Designing a minibinder against bovine cornifelin

The target was cornifelin from cattle, a small cysteine-rich protein, used here with this sequence: MSYPVTSQPQSASTCYQTQLSDWHTGLTDCCNDMPVCLCGTFAPLCLACRISDDFGECCCTPYLPGGLHSLRTGMRERYRIQGSIGKDWAALTFCLPCALCQMARELKIRE

Its binding site was made of helices and loops, with hydrophobic side chains lying beside exposed backbone and a few polar groups. The binder was a helical miniprotein of 84 residues, which began as: HPELEAAVEQRAHDPQFINFIALNIISLRRRIREAEERLEQEPSEEAEEELRRLRGMLEFMEAIAPPHVQPSPEHYEEILDFLN

In silico complex, binder last:
Amino acid sequence: MSYPVTSQPQSASTCYQTQLSDWHTGLTDCCNDMPVCLCGTFAPLCLACRISDDFGECCCTPYLPGGLHSLRTGMRERYRIQGSIGKDWAALTFCLPCALCQMARELKIRE
Amino acid sequence: HPELEAAVEQRAHDPQFINFIALNIISLRRRIREAEERLEQEPSEEAEEELRRLRGMLEFMEAIAPPHVQPSPEHYEEILDFLN
């Protein structure tokens, strides 16, 4: 008769060590995509609508309370990007165009 | 560029626009210094191209920066480090 393998209890610890990735670009890497940079600088709500639409949400979502925060957190979860809800809030609060441009660049890279 | 100046003046007092300009200028200055060091240590065509790109973007950001925006490394570098 075979003996049970003692490694079965380790499955939960393996799940806790999931392999998270980073954003492909930083918050201030605007030179990586100049058209996105100009849109985020001068037309941030238009860029937000485009991001929402590309993510599979309604273009109206950025106008809802917490809509942009949910989009950014949702994007990190969909693509397994490291971070936190608190840092998502901080990025959108301190530099909305930075955060929108980063999200737009990320969607273009992951298409 | 009268159209660009009008767009900038329209947004010159928007905190989000001000932060965007200041944070990108501070970040670009840091990245340029690092790129210059890399180019001096290991010259390559790719390193020169990247440095030109960064310098061009910094010139653009400084040109559209409103006069009252004064990127202070003490304030913005701490925020940038926290966000990254």
């Amino acid at each position: 008769m075979s003996y049970p393998v003692t490694s079965q209890p380790q499955s939960a610890s393996t799940c806790y060590q999931t392999q998270l990735s980073d954003w492909h670009t930083g918050l201030t890497d605007c030179c990586n995509d100049m058209p996105v940079c100009l849109c985020g600088t001068f037309a941030p709500l238009c860029l937000a609508c485009r991001i929402s639409d590309d993510f599979g949400e309604c273009c109206c979502t950025p106008y809802l309370p917490g809509g942009l925060h949910s989009l950014r957190t949702g994007m990190r979860e969909r693509y397994r990007i490291q971070g936190s809800i608190g840092k998502d809030w901080a990025a959108l609060t301190f530099c909305l165009p930075c955060a929108l441009c980063q999200m737009a660049r990320e969607l273009k890279i992951r298409e | 560029h009268p159209e660009l100046e009008a767009a900038v003046e329209q947004r010159a007092h928007d905190p989000q626009f001000i932060n965007f300009i200041a944070l990108n200028i501070i970040s670009l200055r840091r990245r340029i210094r690092e790129a210059e060091e890399r180019l001096e240590q290991e010259p390559s065509e790719e390193a020169e191209e990247e440095l030109r790109r960064l310098r061009g973007m910094l010139e653009f950001m400084e040109a559209i920066a409103p006069p009252h925006v004064q990127p202070s490394p003490e304030h913005y570098e701490e925020i940038l480090d926290f966000l990254n």

All structures and outcomes here were computed, so every shift in binding is a prediction and none is a measurement. In each round, a script made one or more changes to the incumbent, the best binder so far, and these were carried forward only if the variant outperformed it.

Round one tried Leu4Met in the binder's first helix, where leucine rested against the target's Phe42. Computed binding stayed about level. Methionine met the same ring, which suggests that either hydrophobic side chain could cover it.

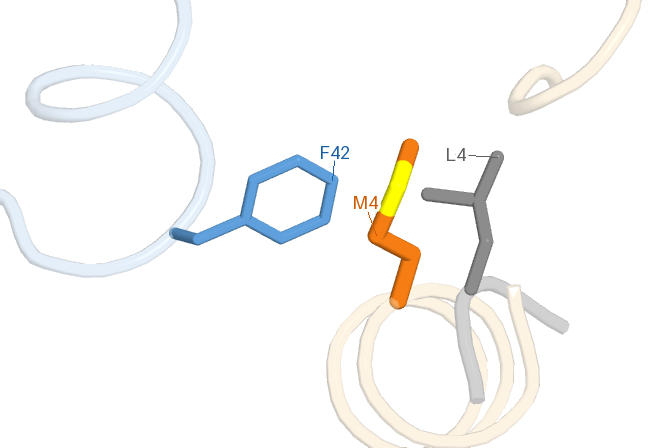
Leu4Met beside target Phe42, with the old side chain in gray, the new one in orange and the target in blue. The close-ups each come from a single predicted structure, whose polar contacts are dashed; a bond that most other predictions lack is treated as absent in the text.

Round two made Gln16Ile in the second helix. The glutamine hydrogen-bonded to the target's backbone at Thr93 and Leu96 and also lay against Leu96. Computed binding fell sharply, and the variant could not be placed reliably. Isoleucine's branched hydrocarbon side chain cannot form hydrogen bonds, so the change probably removed an anchor.

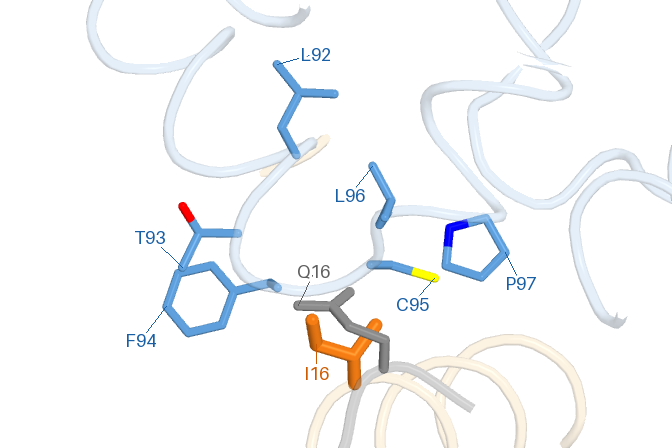
Gln16Ile with the target stretch from Leu92 to Pro97.

Round three combined Gln16Met/Phe20Leu/Leu54Phe. Gln16 held the target's backbone, neighbouring Phe20 sat among the target's Cys37, Thr41, Cys95 and Pro97, and Leu54 in the third helix had no lasting contact. The variant underperformed in silico, with no dependable bound arrangement. Lost hydrogen bonds or the lost ring could explain this, but the changes were not separated.

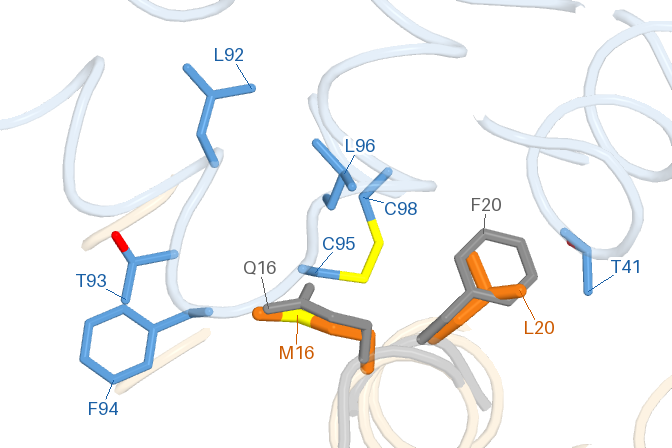
Phe20Leu and Gln16Met near target Thr41, Thr93, Cys95 and Leu96.

In round four, Val8Leu/Phe20Val/Phe60Met altered the same ring, a valine touching target Phe42, and a third-helix phenylalanine lying on target Met34 and Leu38. Computed binding went far down, leaving the binder's position uncertain. Valine was plausibly too short to fill the space of Phe20, though the other changes may have contributed.

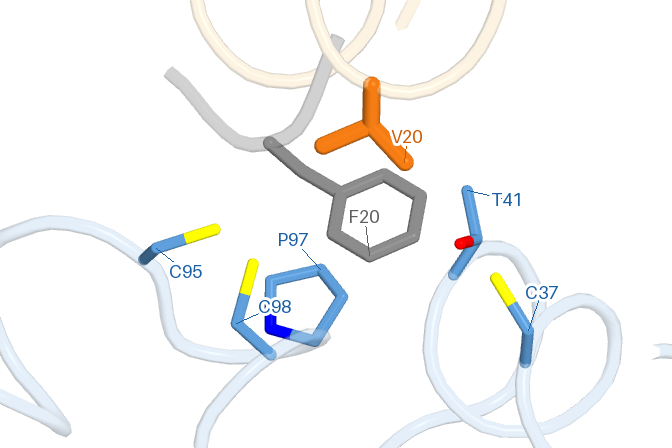
Phe20Val among target Cys37, Thr41, Cys95, Pro97 and Cys98.

Round five brought Val8Ile/Leu23Met/Asn24Gln. On the target, the valine touched Phe42, the leucine Cys95, and the asparagine Thr28 and Cys30. The variant roughly matched the incumbent in silico and was set aside. Ile8 only grazed target Phe42, Met23 additionally reached target Thr28, and Gln24 kept its predecessor's partners. Preserving each side chain's chemical character may have kept the effect small.

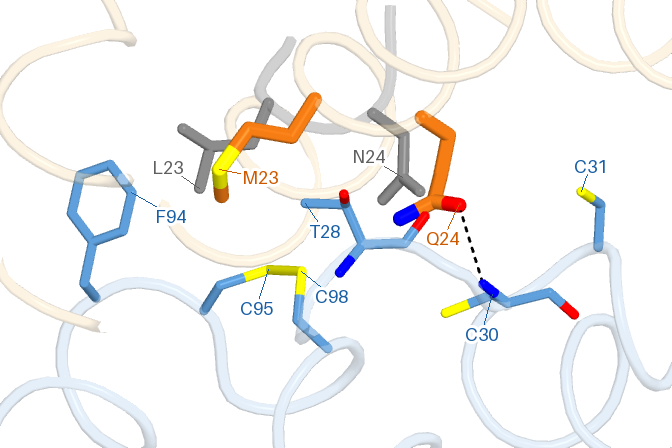
Asn24Gln and Leu23Met near target Thr28, Cys30, Phe94 and Cys95.

Round six tested Phe82Ala in the fourth helix, where the ring leaned on the target's Ala90. Computed binding went up, and this became the incumbent. The alanine touched target Phe94 instead, while binder Ser27 stopped packing against target Thr28. Removing a bulky ring may have let the helix settle closer to Phe94, since a side chain can touch a target and still obstruct a better fit.

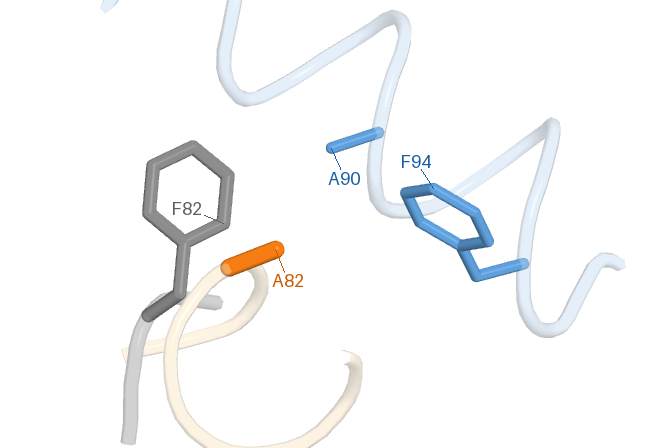
Phe82Ala with target Ala90 and Phe94.

Round seven paired Leu23Thr/Ser27Asn in the second helix. The leucine lay against target Cys95, and the serine hydrogen-bonded to the backbone and side chain of target Thr28. The pair outperformed the incumbent in silico and was kept. Thr23 now touched the target's Thr28 and Phe94, while Asn27 retained the backbone bond and added a hydrogen bond to target Asp29. Elsewhere, the binder's Asn19 and Tyr76 settled against target Phe94, and its Gln16 bonded to the backbone of target Leu92. A smaller residue beside a longer polar one may have improved the seating, though neither can be credited alone.

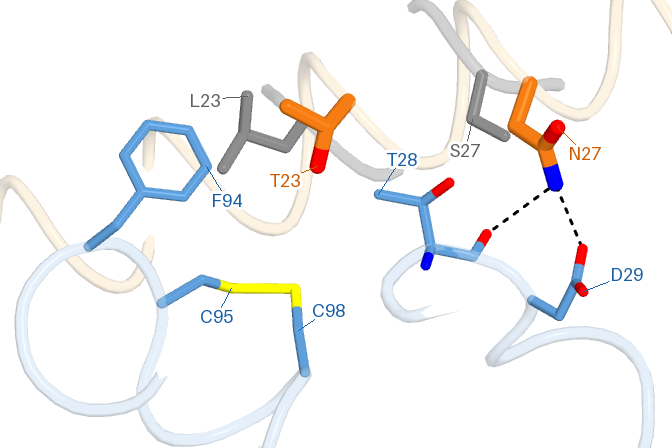
Leu23Thr and Ser27Asn near target Thr28, Asp29, Phe94 and Cys95.

Round eight introduced Phe20Tyr/Asn27Gln/Arg53Glu. The ring was surrounded by target cysteines, Thr41 and Pro97, the asparagine bonded to target Thr28 and Asp29, and the arginine to the backbone of target Cys31. The variant underperformed heavily in silico, and no trustworthy complex emerged. A buried hydroxyl, an overlong amide and a reversed charge were all possible causes.

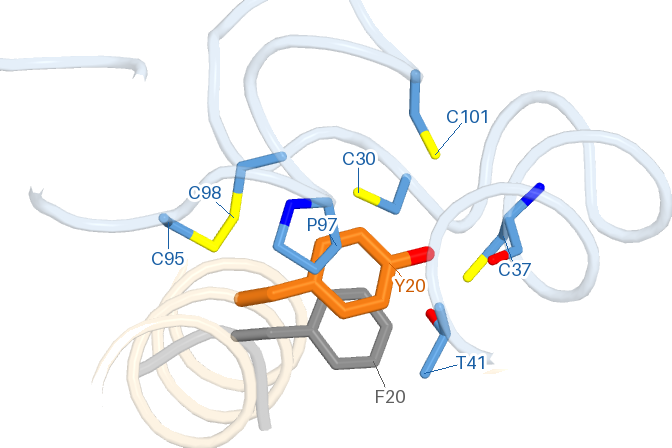
Phe20Tyr, overlaid on the earlier design's pose, among target Cys30, Cys37, Thr41, Cys95 and Pro97.

Round nine made Glu59Asp, at a third-helix position without persistent target contact. Computed binding was essentially unchanged. Aspartate also stayed clear of the target and kept the charge, presumably leaving the interface undisturbed.

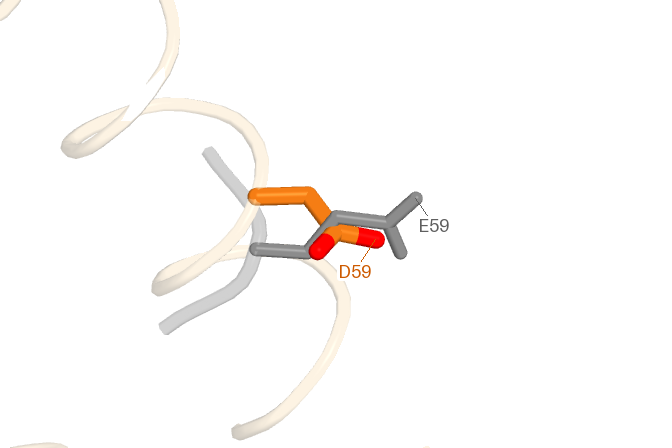
Glu59Asp, with no target residue near enough to be drawn.

Round ten tried Phe17Tyr/Leu28Tyr/Asn84Ile. The phenylalanine covered target Thr41 and Phe42, the leucine met target Cys31, and the terminal asparagine brushed target Lys87. Computed binding dropped steeply. Either tyrosine might have crowded the interface, but without a reliable structure the cause remained open.

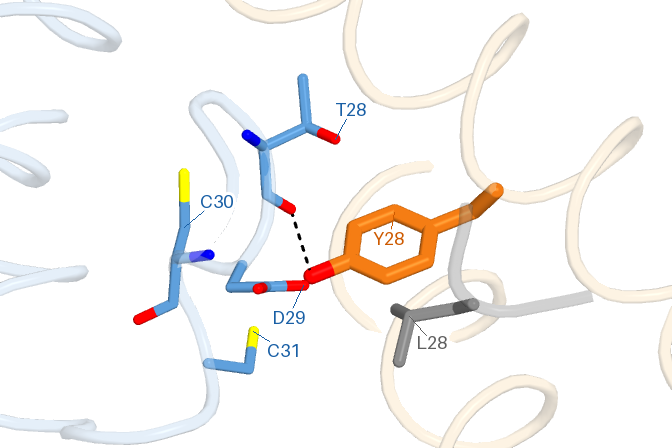
Leu28Tyr beside the target stretch from Thr28 to Cys31.

In round eleven, Asn24His replaced an amide that lay against target Thr28 and Cys30 and bonded to the latter's backbone. The variant underperformed in silico. Histidine kept those contacts and even added a bond to the Thr28 backbone, so the contacts did not explain the loss. Its rigid ring may have fitted less comfortably than an amide.

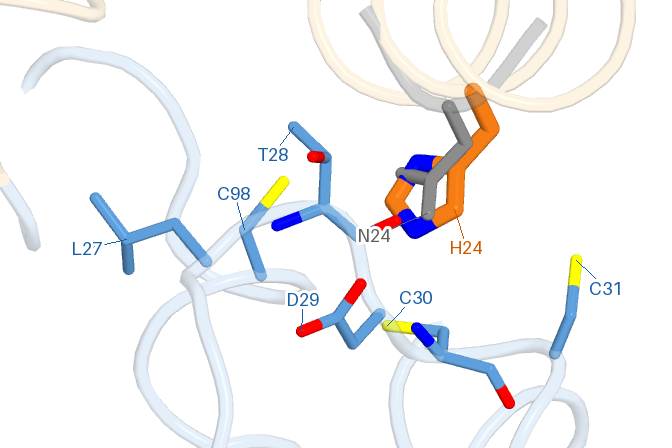
Asn24His with target Thr28, Asp29, Cys30 and Cys31.

Round twelve, Asn24Met/Asn27Ser, exchanged both asparagines that hydrogen-bonded along the target's Thr28, Asp29 and Cys30. Computed binding went down a long way, with no clear placement of the binder. Serine had been tolerated at position 27 earlier, which casts suspicion on methionine and the lost amide at 24, without isolating it.

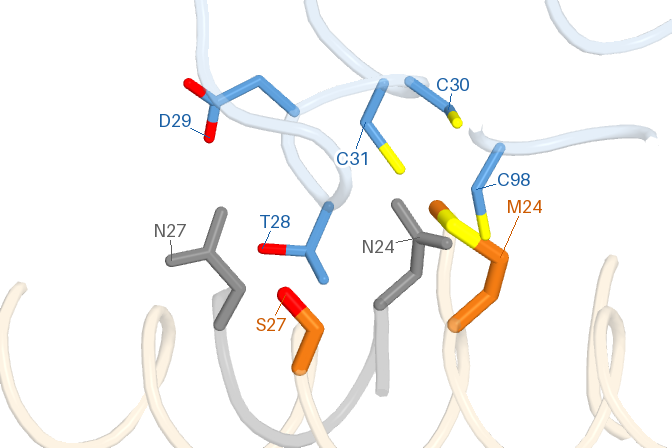
Asn24Met and Asn27Ser near target Thr28, Asp29 and Cys30.

Round thirteen tested Leu83Tyr near the end of the fourth helix, where leucine nestled among the target's Leu27, Ala90, Ala91 and Phe94. This underperformed by a wide margin in silico, and its contacts could not be assigned with confidence. The hydrophobic hollow probably had no room for a longer, rigid ring with a polar tip.

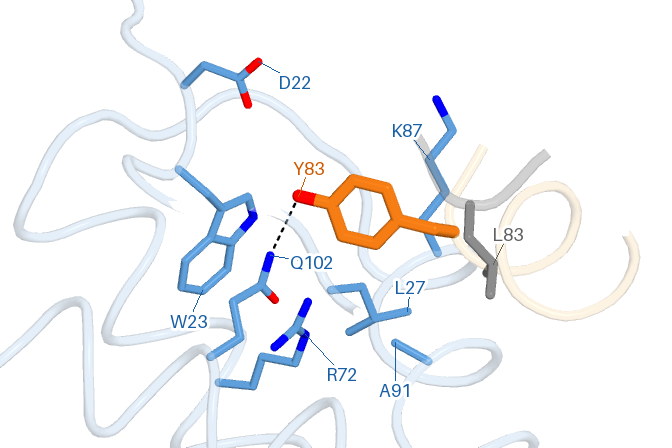
Leu83Tyr with target Trp23, Leu27, Lys87 and Ala91.

Round fourteen applied Asn27Asp/Ile79Val. The asparagine bonded to target Thr28 and Asp29, and the isoleucine rested on target Phe94. A large fall in computed binding followed, without a credible bound structure. Placing a negative charge beside Asp29 was likely repulsive, and the shorter valine may also have covered Phe94 less well.

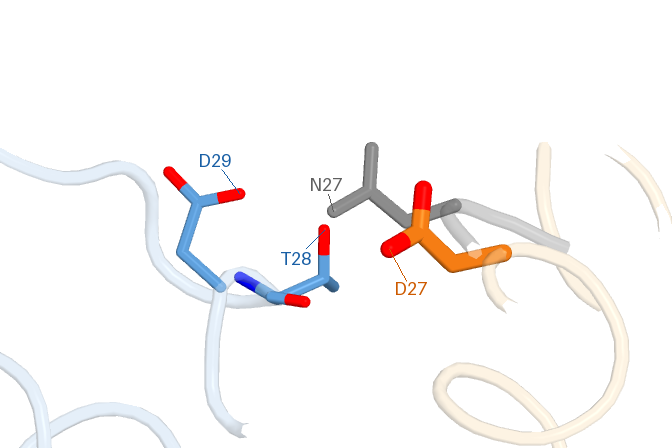
Asn27Asp beside target Thr28 and Asp29.

Round fifteen, Phe20Met/Tyr76Leu, replaced one ring in the target's cysteine-lined pocket and another against its Phe94. The variant greatly underperformed in silico and had no well-defined position. Every replacement of binder Phe20 so far had accompanied a loss, suggesting a pocket suited to a flat, nonpolar ring, although none was tested alone.

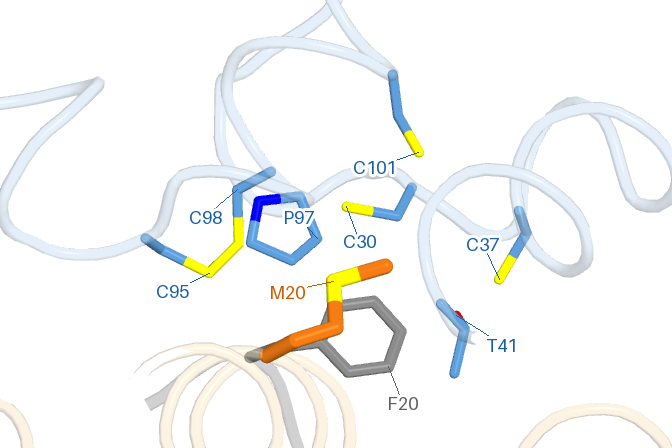
Phe20Met among target Cys30, Cys37, Thr41, Cys95 and Pro97.

Round sixteen restored two starting residues with Thr23Leu/Ala82Phe. The threonine touched target Thr28 and Phe94, while the alanine by now only skimmed target Lys87. Computed binding went down. Leucine kept the same partners, and phenylalanine lay on target Lys87 and Ala90, its backbone bonding to Lys87. These added contacts did not account for the decline, which nevertheless agreed with the earlier preference for smaller residues here.

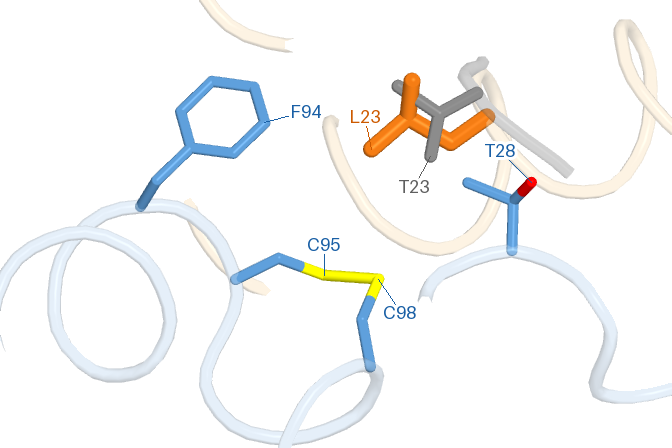
Thr23Leu with target Thr28, Phe94, Cys95 and Cys98.

Round seventeen combined Asn24Gln/Met57Tyr/Ser72Asn. The asparagine touched target Thr28 and Cys30 and bonded to the Cys30 backbone, the methionine lay on target Cys31 and Met34, and the loop serine had no regular partner. Computed binding rose, and the variant became the incumbent. Gln24 bonded to the target's backbone at both Thr28 and Cys30, Tyr57 kept methionine's partners, and Asn72 remained free of the target. Binder Leu80 gained target Phe94, while binder Phe20 lost target Cys98 and binder Arg53 lost its backbone bond. The longer amide or the broader ring could have helped, but glutamine had brought no evident gain in round five, so the credit belongs to the set.

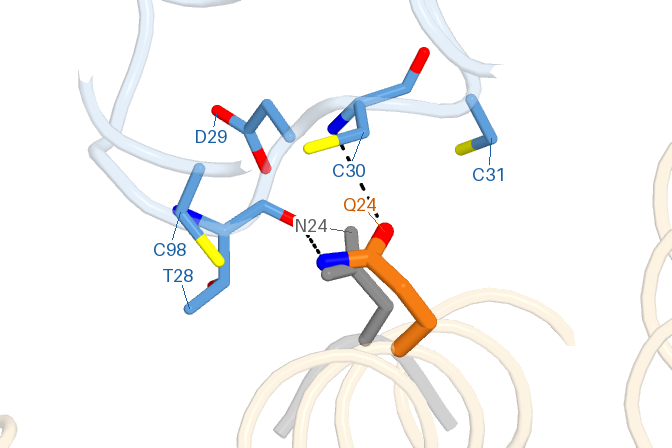
Asn24Gln with target Thr28, Asp29, Cys30 and Cys31.

Round eighteen tried Ala7Lys/Leu28Ser, where alanine touched target Phe42 and leucine target Cys31. In silico the result was about even, and the incumbent stayed. Lysine still met Phe42, probably through its hydrocarbon stem, while serine lost contact with Cys31. New bonds from the binder's Arg11 and Arg53 to the target's backbone may have compensated.

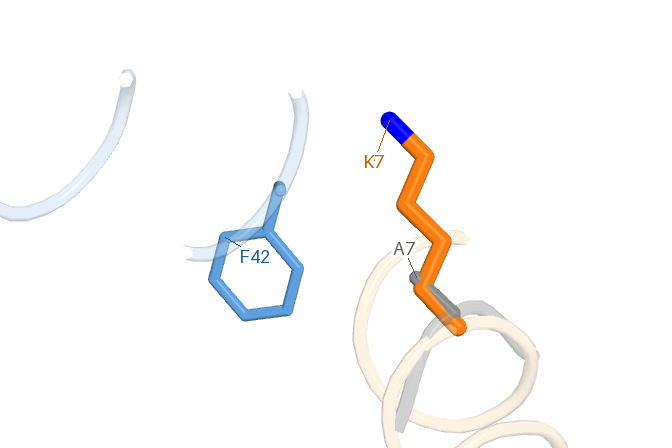
Ala7Lys beside target Phe42.

Round nineteen made Thr23Arg, where threonine sat between the target's Thr28 and Phe94. Computed binding plunged, and no convincing complex was predicted. A long, charged side chain was probably hard to accommodate where uncharged threonine, leucine and methionine had all found room.

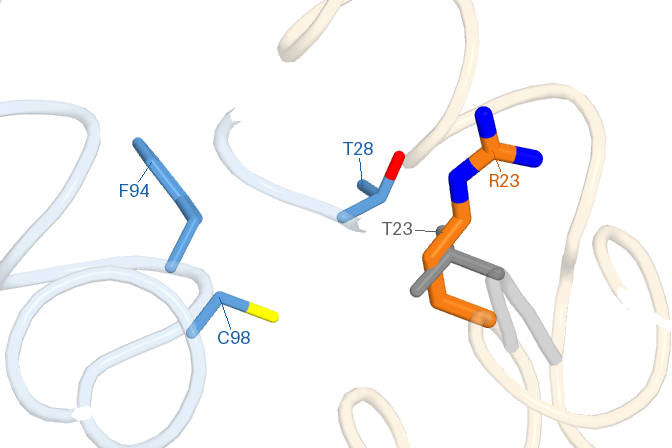
Thr23Arg with target Thr28, Phe94 and Cys98.

The best design overall came from round seventeen and far outperformed the start in silico, with a confidently predicted interface. It carried Leu23Thr/Asn24Gln/Ser27Asn/Met57Tyr/Ser72Asn/Phe82Ala, giving this sequence: HPELEAAVEQRAHDPQFINFIATQIINLRRRIREAEERLEQEPSEEAEEELRRLRGYLEFMEAIAPPHVQPNPEHYEEILDALN

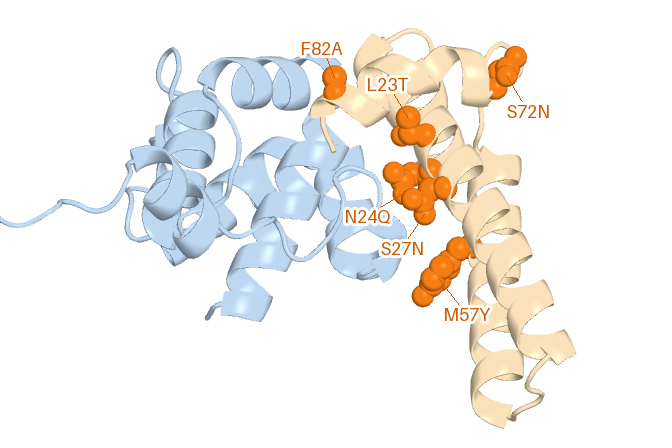
The final complex, with the target in pale blue, the binder in pale orange and side chains that differ from the start as orange spheres.

The predictions favored a binder whose second helix carried the interface, with Phe20 in the target's cysteine-lined pocket and neutral amides on either side. The binder's Gln16, Asn19 and Gln24 held exposed target backbone, its Asn27 bonded to target Thr28 and Asp29, and its Arg31 formed a salt bridge with that aspartate. Around this core, the first helix and Phe17 covered target Phe42, Tyr57 and Phe60 lay on target Met34 and Leu38, and the fourth helix gathered Tyr76, Ile79, Leu80 and Leu83 around target Phe94.

They also favored compact residues in the binder, alanine at 82 and threonine at 23 alongside Asn27. They argued directly against isoleucine at 16, arginine at 23, histidine at 24 and tyrosine at 83. Less certainly, because those changes came with others, they argued against replacing Phe20 or setting an acid opposite the target's Asp29.